The target is a GreA/GreB family elongation factor from Pedobacter, and the binder is a nanobody (VHH) of 113 residues.

Target sequence: MEIIFKLNFITFIMTTQETKKQIILTTGMFDILKDQIRRKKINPKNEGQIVSELRTAKQVNRRDLPANIVDVYKKVVVREINSGEALTYLFVPANVARAKHGTISILSEVGLALLGHEVDSIIEWHTEEGEKAFRIEEVSDL

Starting nanobody: EVQLVESGGGVVQPGGSLRLSCVASRITYPPGNFAWYRQTPGNQRDWLATIFIGEDEHYADSVKGRFTVSRDNAKNTVYLQMNSLRPEDTALYYCRDKGGKYWGQGTLVTVSS

Backbone model:
């Protein structure tokens, strides 16, 4: 059982996620994530969560991916639940990410945390500053 | 590797204004998320504002309408314009590149009556 371990925080998160959110991935992105896991390119503290999400992921063709799902070529705004801090990301494929243009790889730590999730999802993630929770507030096309 | 240097702090009267600067040393600033925080003794750092590429701005409720974040990519500088300052804005102010891992030493703002 994969559990986020802050008592009050865990209770809040488990309550809000009782609807059993299924992530949605394109078939190509599903295969890329499996490869990242196989090659051990995922932070071990977060790998179990990503593996669990892949087991129940819905795979679609790119043309069928709902617009509110995080994927490449999306602008995403997230809010950290405890601090209220908001951040913006422009996700692109790894090979075209350019820091000077503000774009970041979908395979980055934050990209992997959010990939396949829809607007209003709350995602828990192990960061270097400890475990944090983020709400996805916006997903829009680049 | 990257050092962020805050400056522009000082002593100001209530109702006054200050403009803080945050400059990256040694490398070109990427246009990612940059955020401002403040800290008073004995308390956690409080998030104040985030700017992304000069068009996405986010503010904490406590400063919305009084503080404005901006950036100048040519100068590798992020700014915090603070207006209508109050004694409770007295704090050590920090900036942070959210892609990096470093905190600077901060710049002190004192709002004295």

The site centres on the target strand running from G84 to L90, with K75, G102 and the acidic loop residues E128 and E129 nearby. The nanobody meets it with all three CDRs and with framework residues Y37 and W47, both of which rest against target E85. Numbering is sequential along each chain and follows no antibody scheme.

Structures and outcomes here are all computed: a predicted interface's score settles each comparison, with no assay involved. Each candidate is built on the running best, initially the starting nanobody, and judged against it. All substitutions are in the binder.

The first candidate is F52M/K101N. F52 in CDR2 lies against target T88, L90 and G102, while K101 in CDR3 forms a salt bridge with target E128. The pair is far inferior by the score. No reliable binding arrangement emerges, so the new contacts are unknown. Losing the flat ring, the charge or both could be responsible.

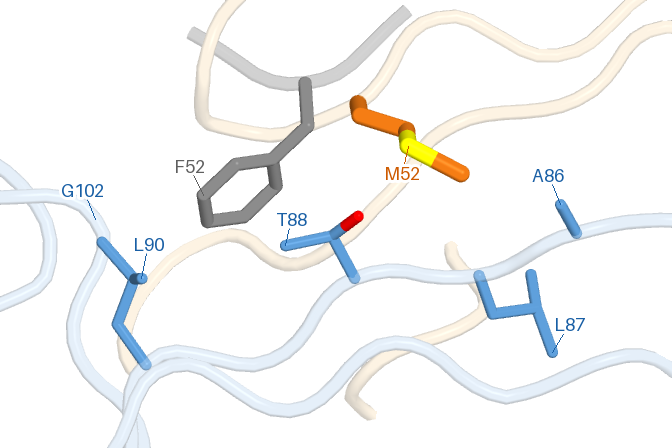
F52M beside target T88, L90 and G102, with the old side chain in gray, the new one in orange and target residues in blue. In every panel, a dashed line is a polar contact in that particular model; the description keeps to bonds found in a majority of the models.

T50A/I53V shortens two CDR2 side chains. T50 hydrogen-bonds to the backbone of target A86, and I53 only grazes target G102. By the score, this candidate is far inferior, and its placement is uncertain. Alanine has no hydroxyl to offer the strand, a plausible cost that cannot be separated from the effect of I53V.

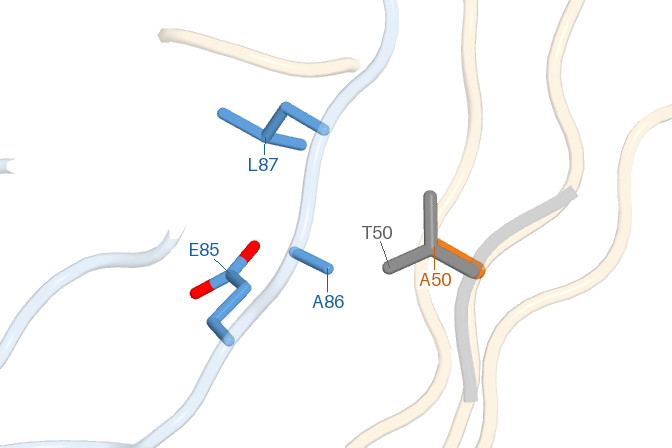
T50A near target E85, A86 and L87, overlaid on the earlier design's pose.

Next comes P31A/K98Y. P31 in CDR1 has no lasting contact with the target, whereas K98 in CDR3 pairs with target E85 and leans on L87. The result is far inferior by the score, with no dependable complex. Tyrosine may fit poorly beside the strand, or removing proline may loosen CDR1.

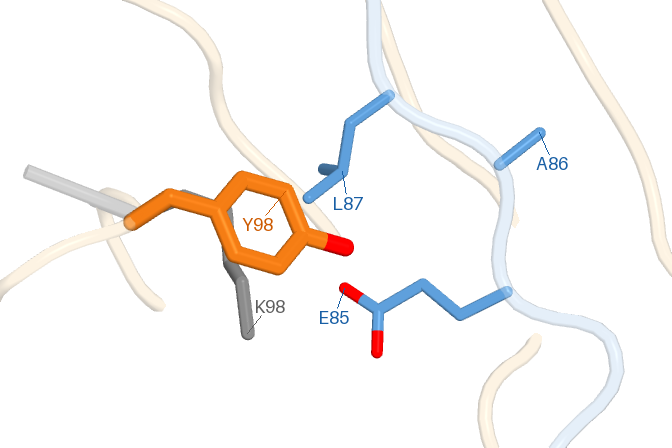
K98Y near target E85, A86 and L87, placed on the earlier design's pose.

P31M/F52E replaces the same proline along with the ring that covers target T88, L90 and G102. It proves far inferior by the score, and the nanobody finds no convincing position. A carboxylate would probably be costly to bury beside target L90, though P31M may contribute too.

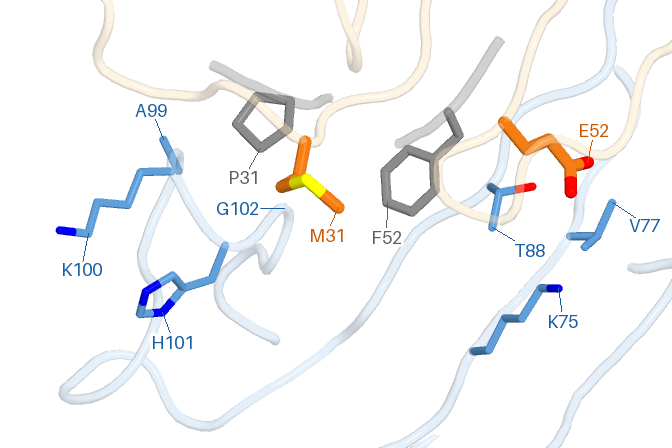
F52E and P31M with target K75, T88 and the stretch from A99 to G102.

In D56R/K98L, two charged positions change. Binder D56 forms a salt bridge with target K75 and a hydrogen bond with T88, and binder K98 pairs with target E85. The score marks the candidate as far inferior. Its contacts cannot be read with confidence, but arginine at 56 would be expected to repel the lysine that aspartate attracts.

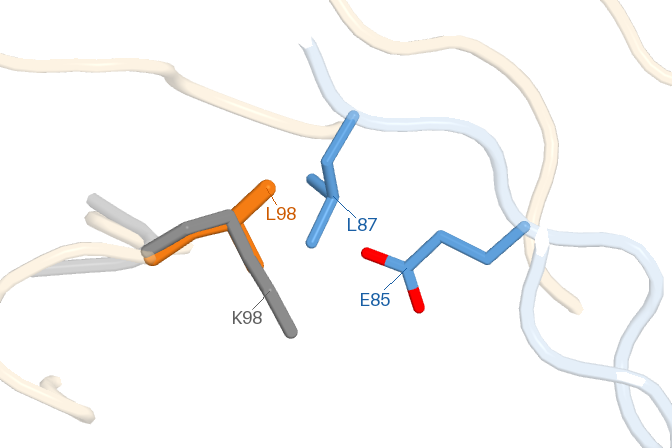
K98L beside target E85 and L87, superimposed on the earlier design's pose.

F52Y/D56S alters two residues that both touch target T88, with D56 also reaching target K75. This combination is far inferior by the score and leaves the complex unresolved. The added tyrosine hydroxyl might crowd the strand, and serine cannot supply aspartate's negative charge.

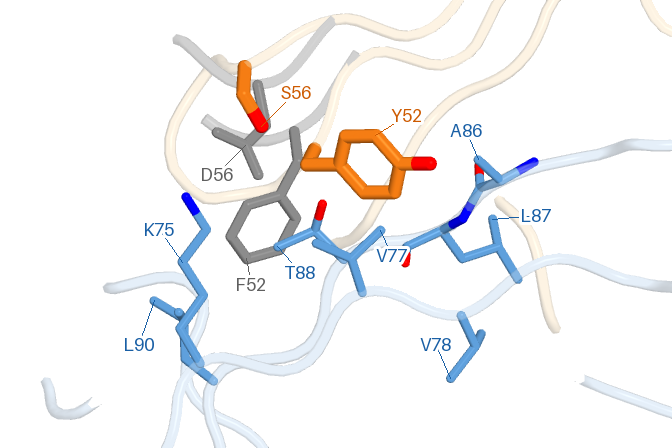
F52Y and D56S among target K75, V77, T88 and L90, shown on the earlier design's pose.

P31I/F52Y combines a change at the noncontacting proline with tyrosine at the position facing target T88, L90 and G102. Again the outcome is far inferior by the score, without a trustworthy structure. Suspicion falls on the tyrosine shared with the previous candidate, although neither tests it alone.

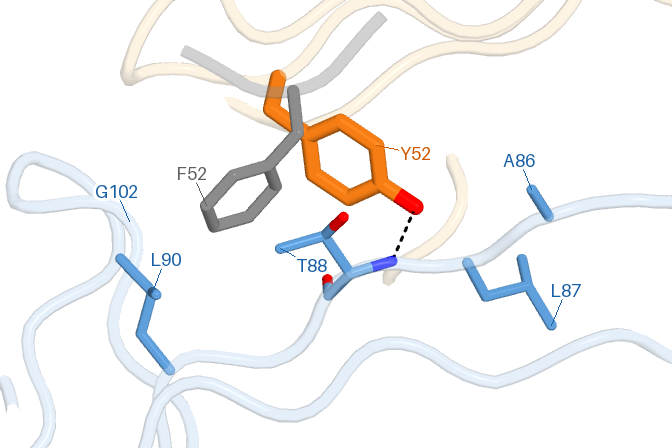
F52Y beside target T88, L90 and G102.

The next pair is N33H/K98A. N33 in CDR1 sits against target L87 and T88 and hydrogen-bonds to the T88 backbone; binder K98 bridges to target E85. By the score the pair is far inferior, and no clear docking is predicted. A backbone hydrogen bond demands precise geometry, which histidine may not reproduce, but the two substitutions are confounded.

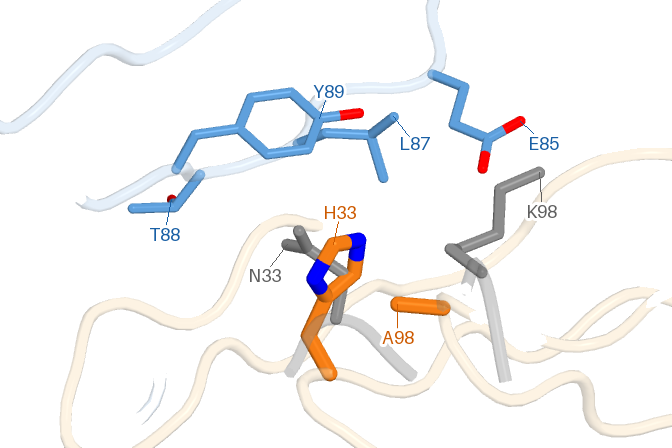
N33H and K98A along target E85, L87, T88 and Y89, overlaid on the earlier design's pose.

P31N/N33F stays within CDR1, changing the proline that makes no steady contact and the asparagine that holds the backbone of target T88. It comes out far inferior by the score. The binding geometry is uncertain, but a phenyl ring cannot make that hydrogen bond and may be too bulky so close to the strand.

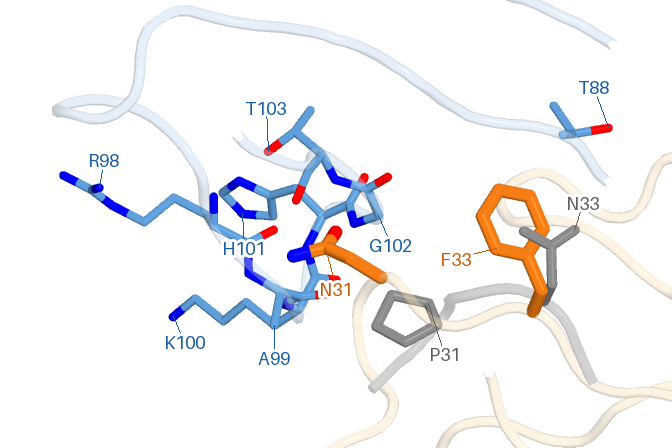
N33F and P31N with target T88 and R98 through T103, placed on the earlier design's pose.

P31W/A35Y puts aromatic side chains at two positions with little direct involvement: P31 has no stable partner, and A35 just brushes target E85. The candidate is far inferior by the score and lacks a credible placement. The added bulk could obstruct the target's approach or distort the nanobody itself.

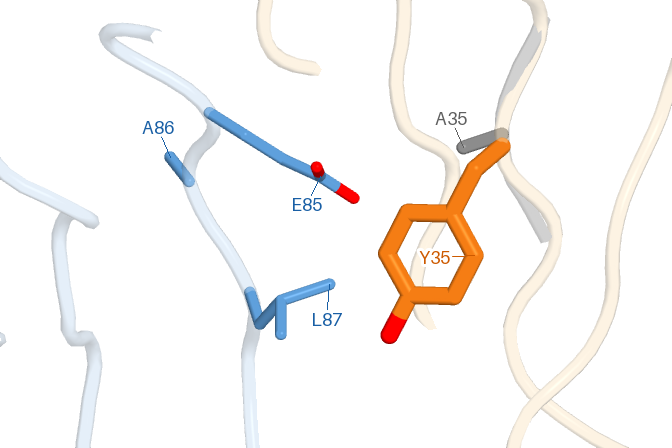
A35Y near target E85, A86 and L87, superimposed on the earlier design's pose.

With R96L/K98L, leucines replace the CDR3 residues that form salt bridges to target E129 and E85, respectively. The score rates this far inferior, and no new contacts can be assigned. Removing two positive charges at once may suit this acidic surface poorly, though that does not show either bridge to be essential.

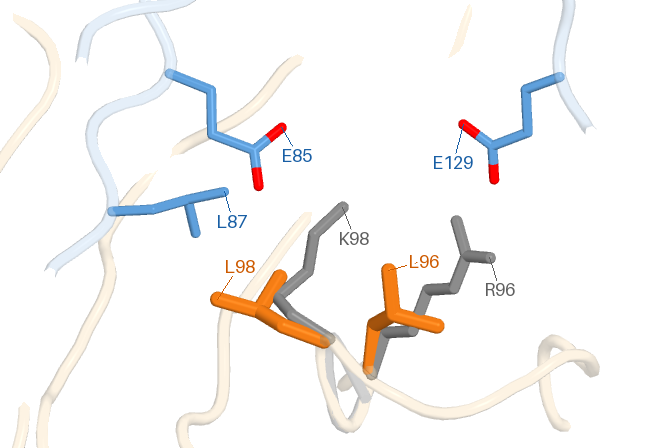
K98L and R96L facing target E85, L87 and E129, shown on the earlier design's pose.

P31A/K98N revisits the noncontacting proline and the lysine that lies by target E85 and L87. It too is far inferior by the score, with an unsettled complex. P31A might alter the loop, or asparagine's short polar side chain might sit badly beside target L87. The contacts do not distinguish these explanations.

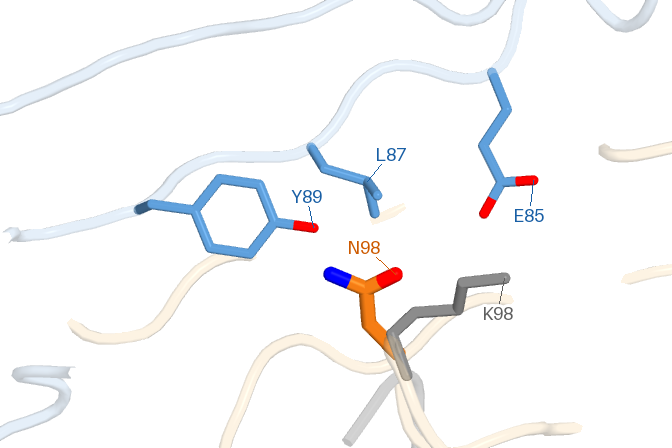
K98N near target E85, L87 and Y89, overlaid on the earlier design's pose.

In P31S/N33Y, serine replaces that proline and tyrosine replaces the asparagine bonded to the backbone of target T88. The candidate is far inferior by the score and yields no reliable interface. All three ring replacements at binder position 33 have now accompanied large losses, suggesting limited room, although each comes with a second substitution.

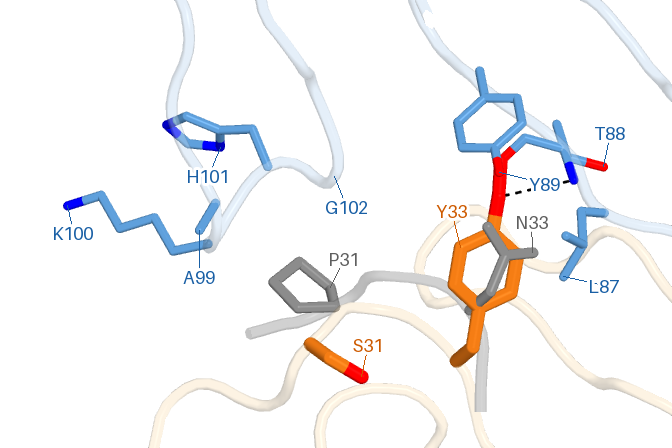
N33Y and P31S with target L87, T88, Y89 and A99 through G102.

H58M/K98R changes a CDR2 histidine that touches target A86 and hydrogen-bonds to T88, together with the lysine paired with target E85. By the score it is far inferior, and the nanobody's position is in doubt. Keeping the charge at 98 is not enough here. Methionine probably forfeits the hydrogen bond, and arginine's broader tip may fit less well.

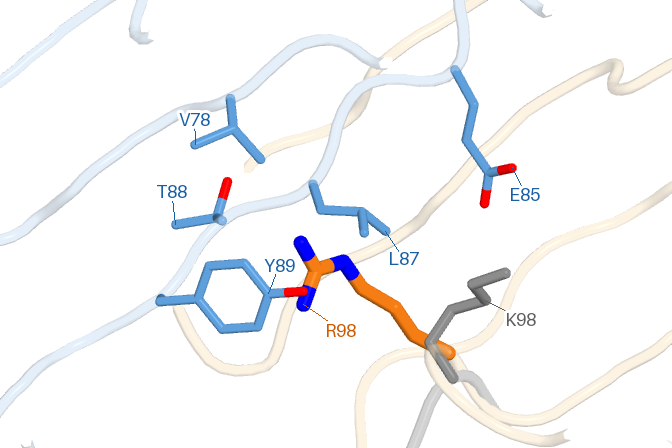
K98R near target E85, L87 and T88, placed on the earlier design's pose.

F52H/R96K changes the ring lying on target T88, L90 and G102 and the arginine that bridges to target E129. This candidate is far superior by the score and becomes the running best, so both substitutions carry forward.

Binder H52 keeps phenylalanine's packing partners and adds a hydrogen bond to the backbone of target G102. Binder K96 has no persistent contact, while the unchanged binder H58 now reaches target V77. Histidine plausibly suits this spot because it offers a compact, flat ring with a polar edge, matching a surface that mixes a leucine with exposed backbone. That makes F52H the likelier source of the gain, but it is not isolated from R96K.

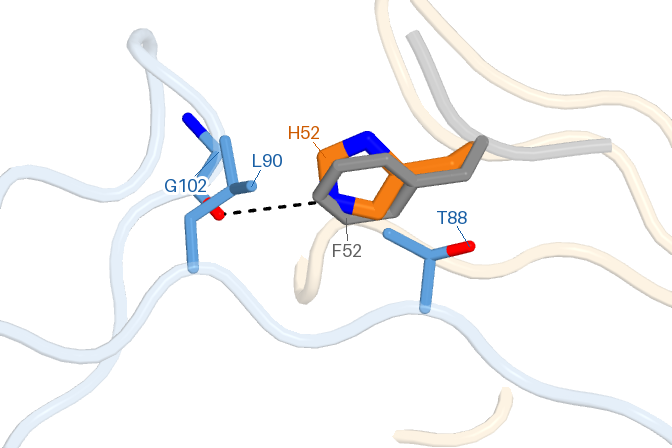
F52H beside target T88, L90 and G102.

On this new background comes T50I/K101H. Binder T50 hydrogen-bonds to the backbone of target A86, and binder K101 now only skims target E128. The pair is far inferior by the score, with no dependable arrangement. Isoleucine keeps threonine's branching but loses its hydroxyl, so the missing hydrogen bond is a reasonable suspect. Reduced charge near the acidic loop could also matter.

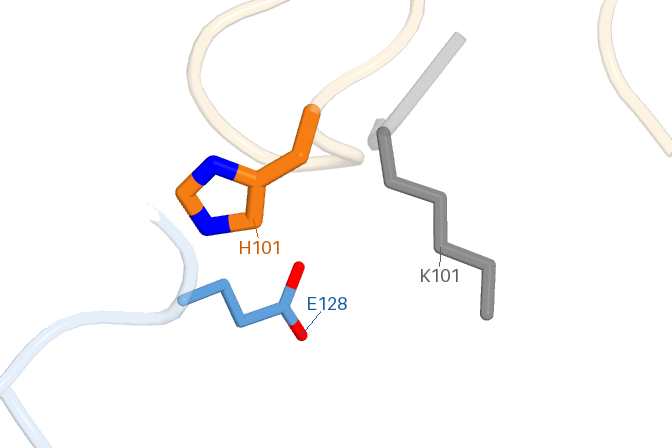
Binder K101H near target E128, superimposed on the earlier design's pose.

P30S/K98A replaces a CDR1 proline in glancing contact with target A99 and the lysine that still pairs with target E85 and rests on L87. The result is superior by the score, and both substitutions join the running best.

S30 makes no steady contact, and A98 only lightly meets target E85 and L87. Elsewhere, binder T50 now packs against target A86, and binder K96 forms a salt bridge with target E129, although it also comes near the like charge of target K132. The bridge from position 98 is therefore dispensable in this background. A small side chain may let neighbouring residues settle closer, or P30S may relax CDR1. The earlier loss with N33H/K98A now points more toward N33H or the different background.

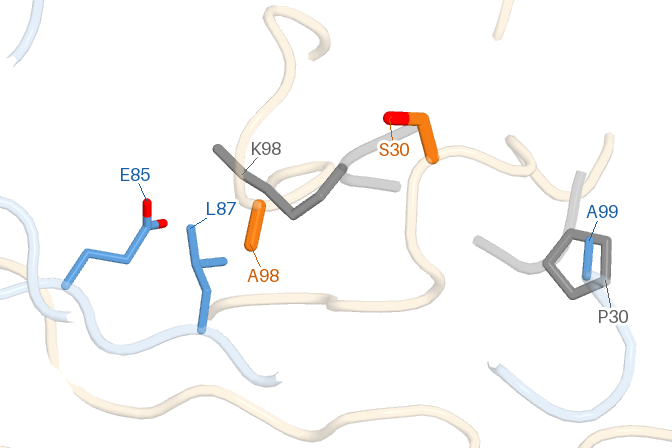
K98A and P30S with target E85, L87 and A99.

T50L/K101Q changes the threonine that both hydrogen-bonds to and packs against target A86, and the lysine now resting on target E129. By the score, the candidate is far inferior, and its interface cannot be defined. Leucine, like alanine and isoleucine, lacks a hydroxyl, which fits a need for that backbone bond. The lost charge at binder position 101 remains another possible cause.

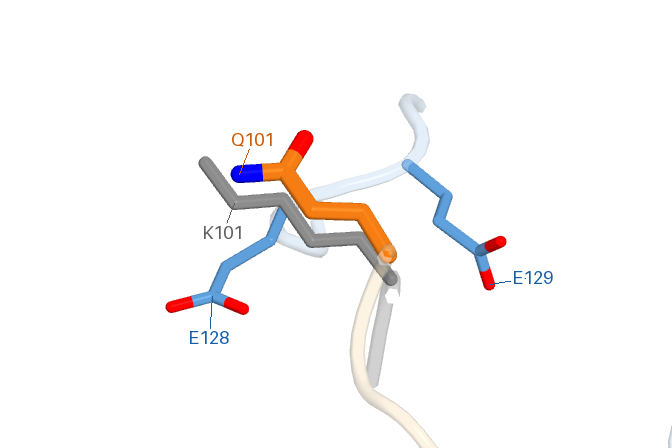
Binder K101Q near target E128 and E129, shown on the earlier design's pose.

The best design overall is P30S/F52H/R96K/K98A. It is far superior to the starting nanobody by the score, and its interface is predicted with confidence.

Final nanobody: EVQLVESGGGVVQPGGSLRLSCVASRITYSPGNFAWYRQTPGNQRDWLATIHIGEDEHYADSVKGRFTVSRDNAKNTVYLQMNSLRPEDTALYYCKDAGGKYWGQGTLVTVSS

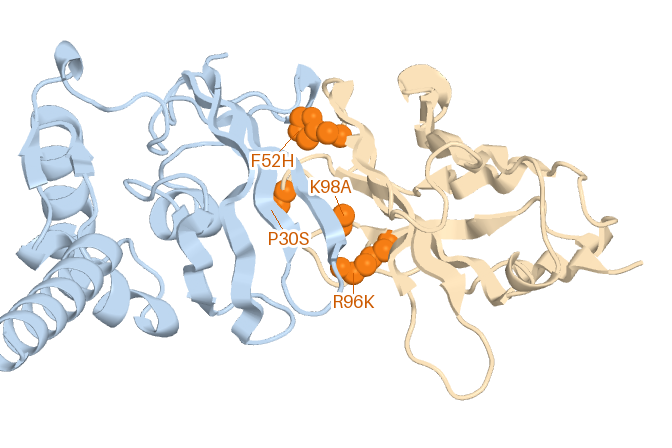
The whole final complex, with the target in pale blue, the binder in pale orange and the side chains changed by P30S/F52H/R96K/K98A as orange spheres.

For this target, the predictions favor a binder that follows the strand from G84 to L90 with compact, hydrogen-bonding side chains. Binder N33 and T50 engage the backbone of target T88 and A86, respectively. At binder position 52, the favored residue is histidine, whose ring covers target T88 and L90 while bonding to the backbone of G102. Binder D56 supplies a negative charge for target K75 and, along with binder H58, hydrogen-bonds to target T88. The framework aromatics Y37 and W47 pack around target E85, though no candidate tests them.

In CDR3, the predictions favor lysines at 96 and 101 near the target's acidic loop, and they accept alanine at 98 alongside serine at 30. They disfavor candidates with rings at binder positions 33 or 35, nonpolar residues at 50, methionine, glutamate or tyrosine at 52, or replacements of D56, H58 or K101. Every candidate that replaces binder P31 also fares poorly, despite that residue's lack of steady contact. Because all substitutions come in pairs, these preferences are inferences, and the most consistent is to preserve the hydrogen bonds along the target strand and avoid adding bulk beside them.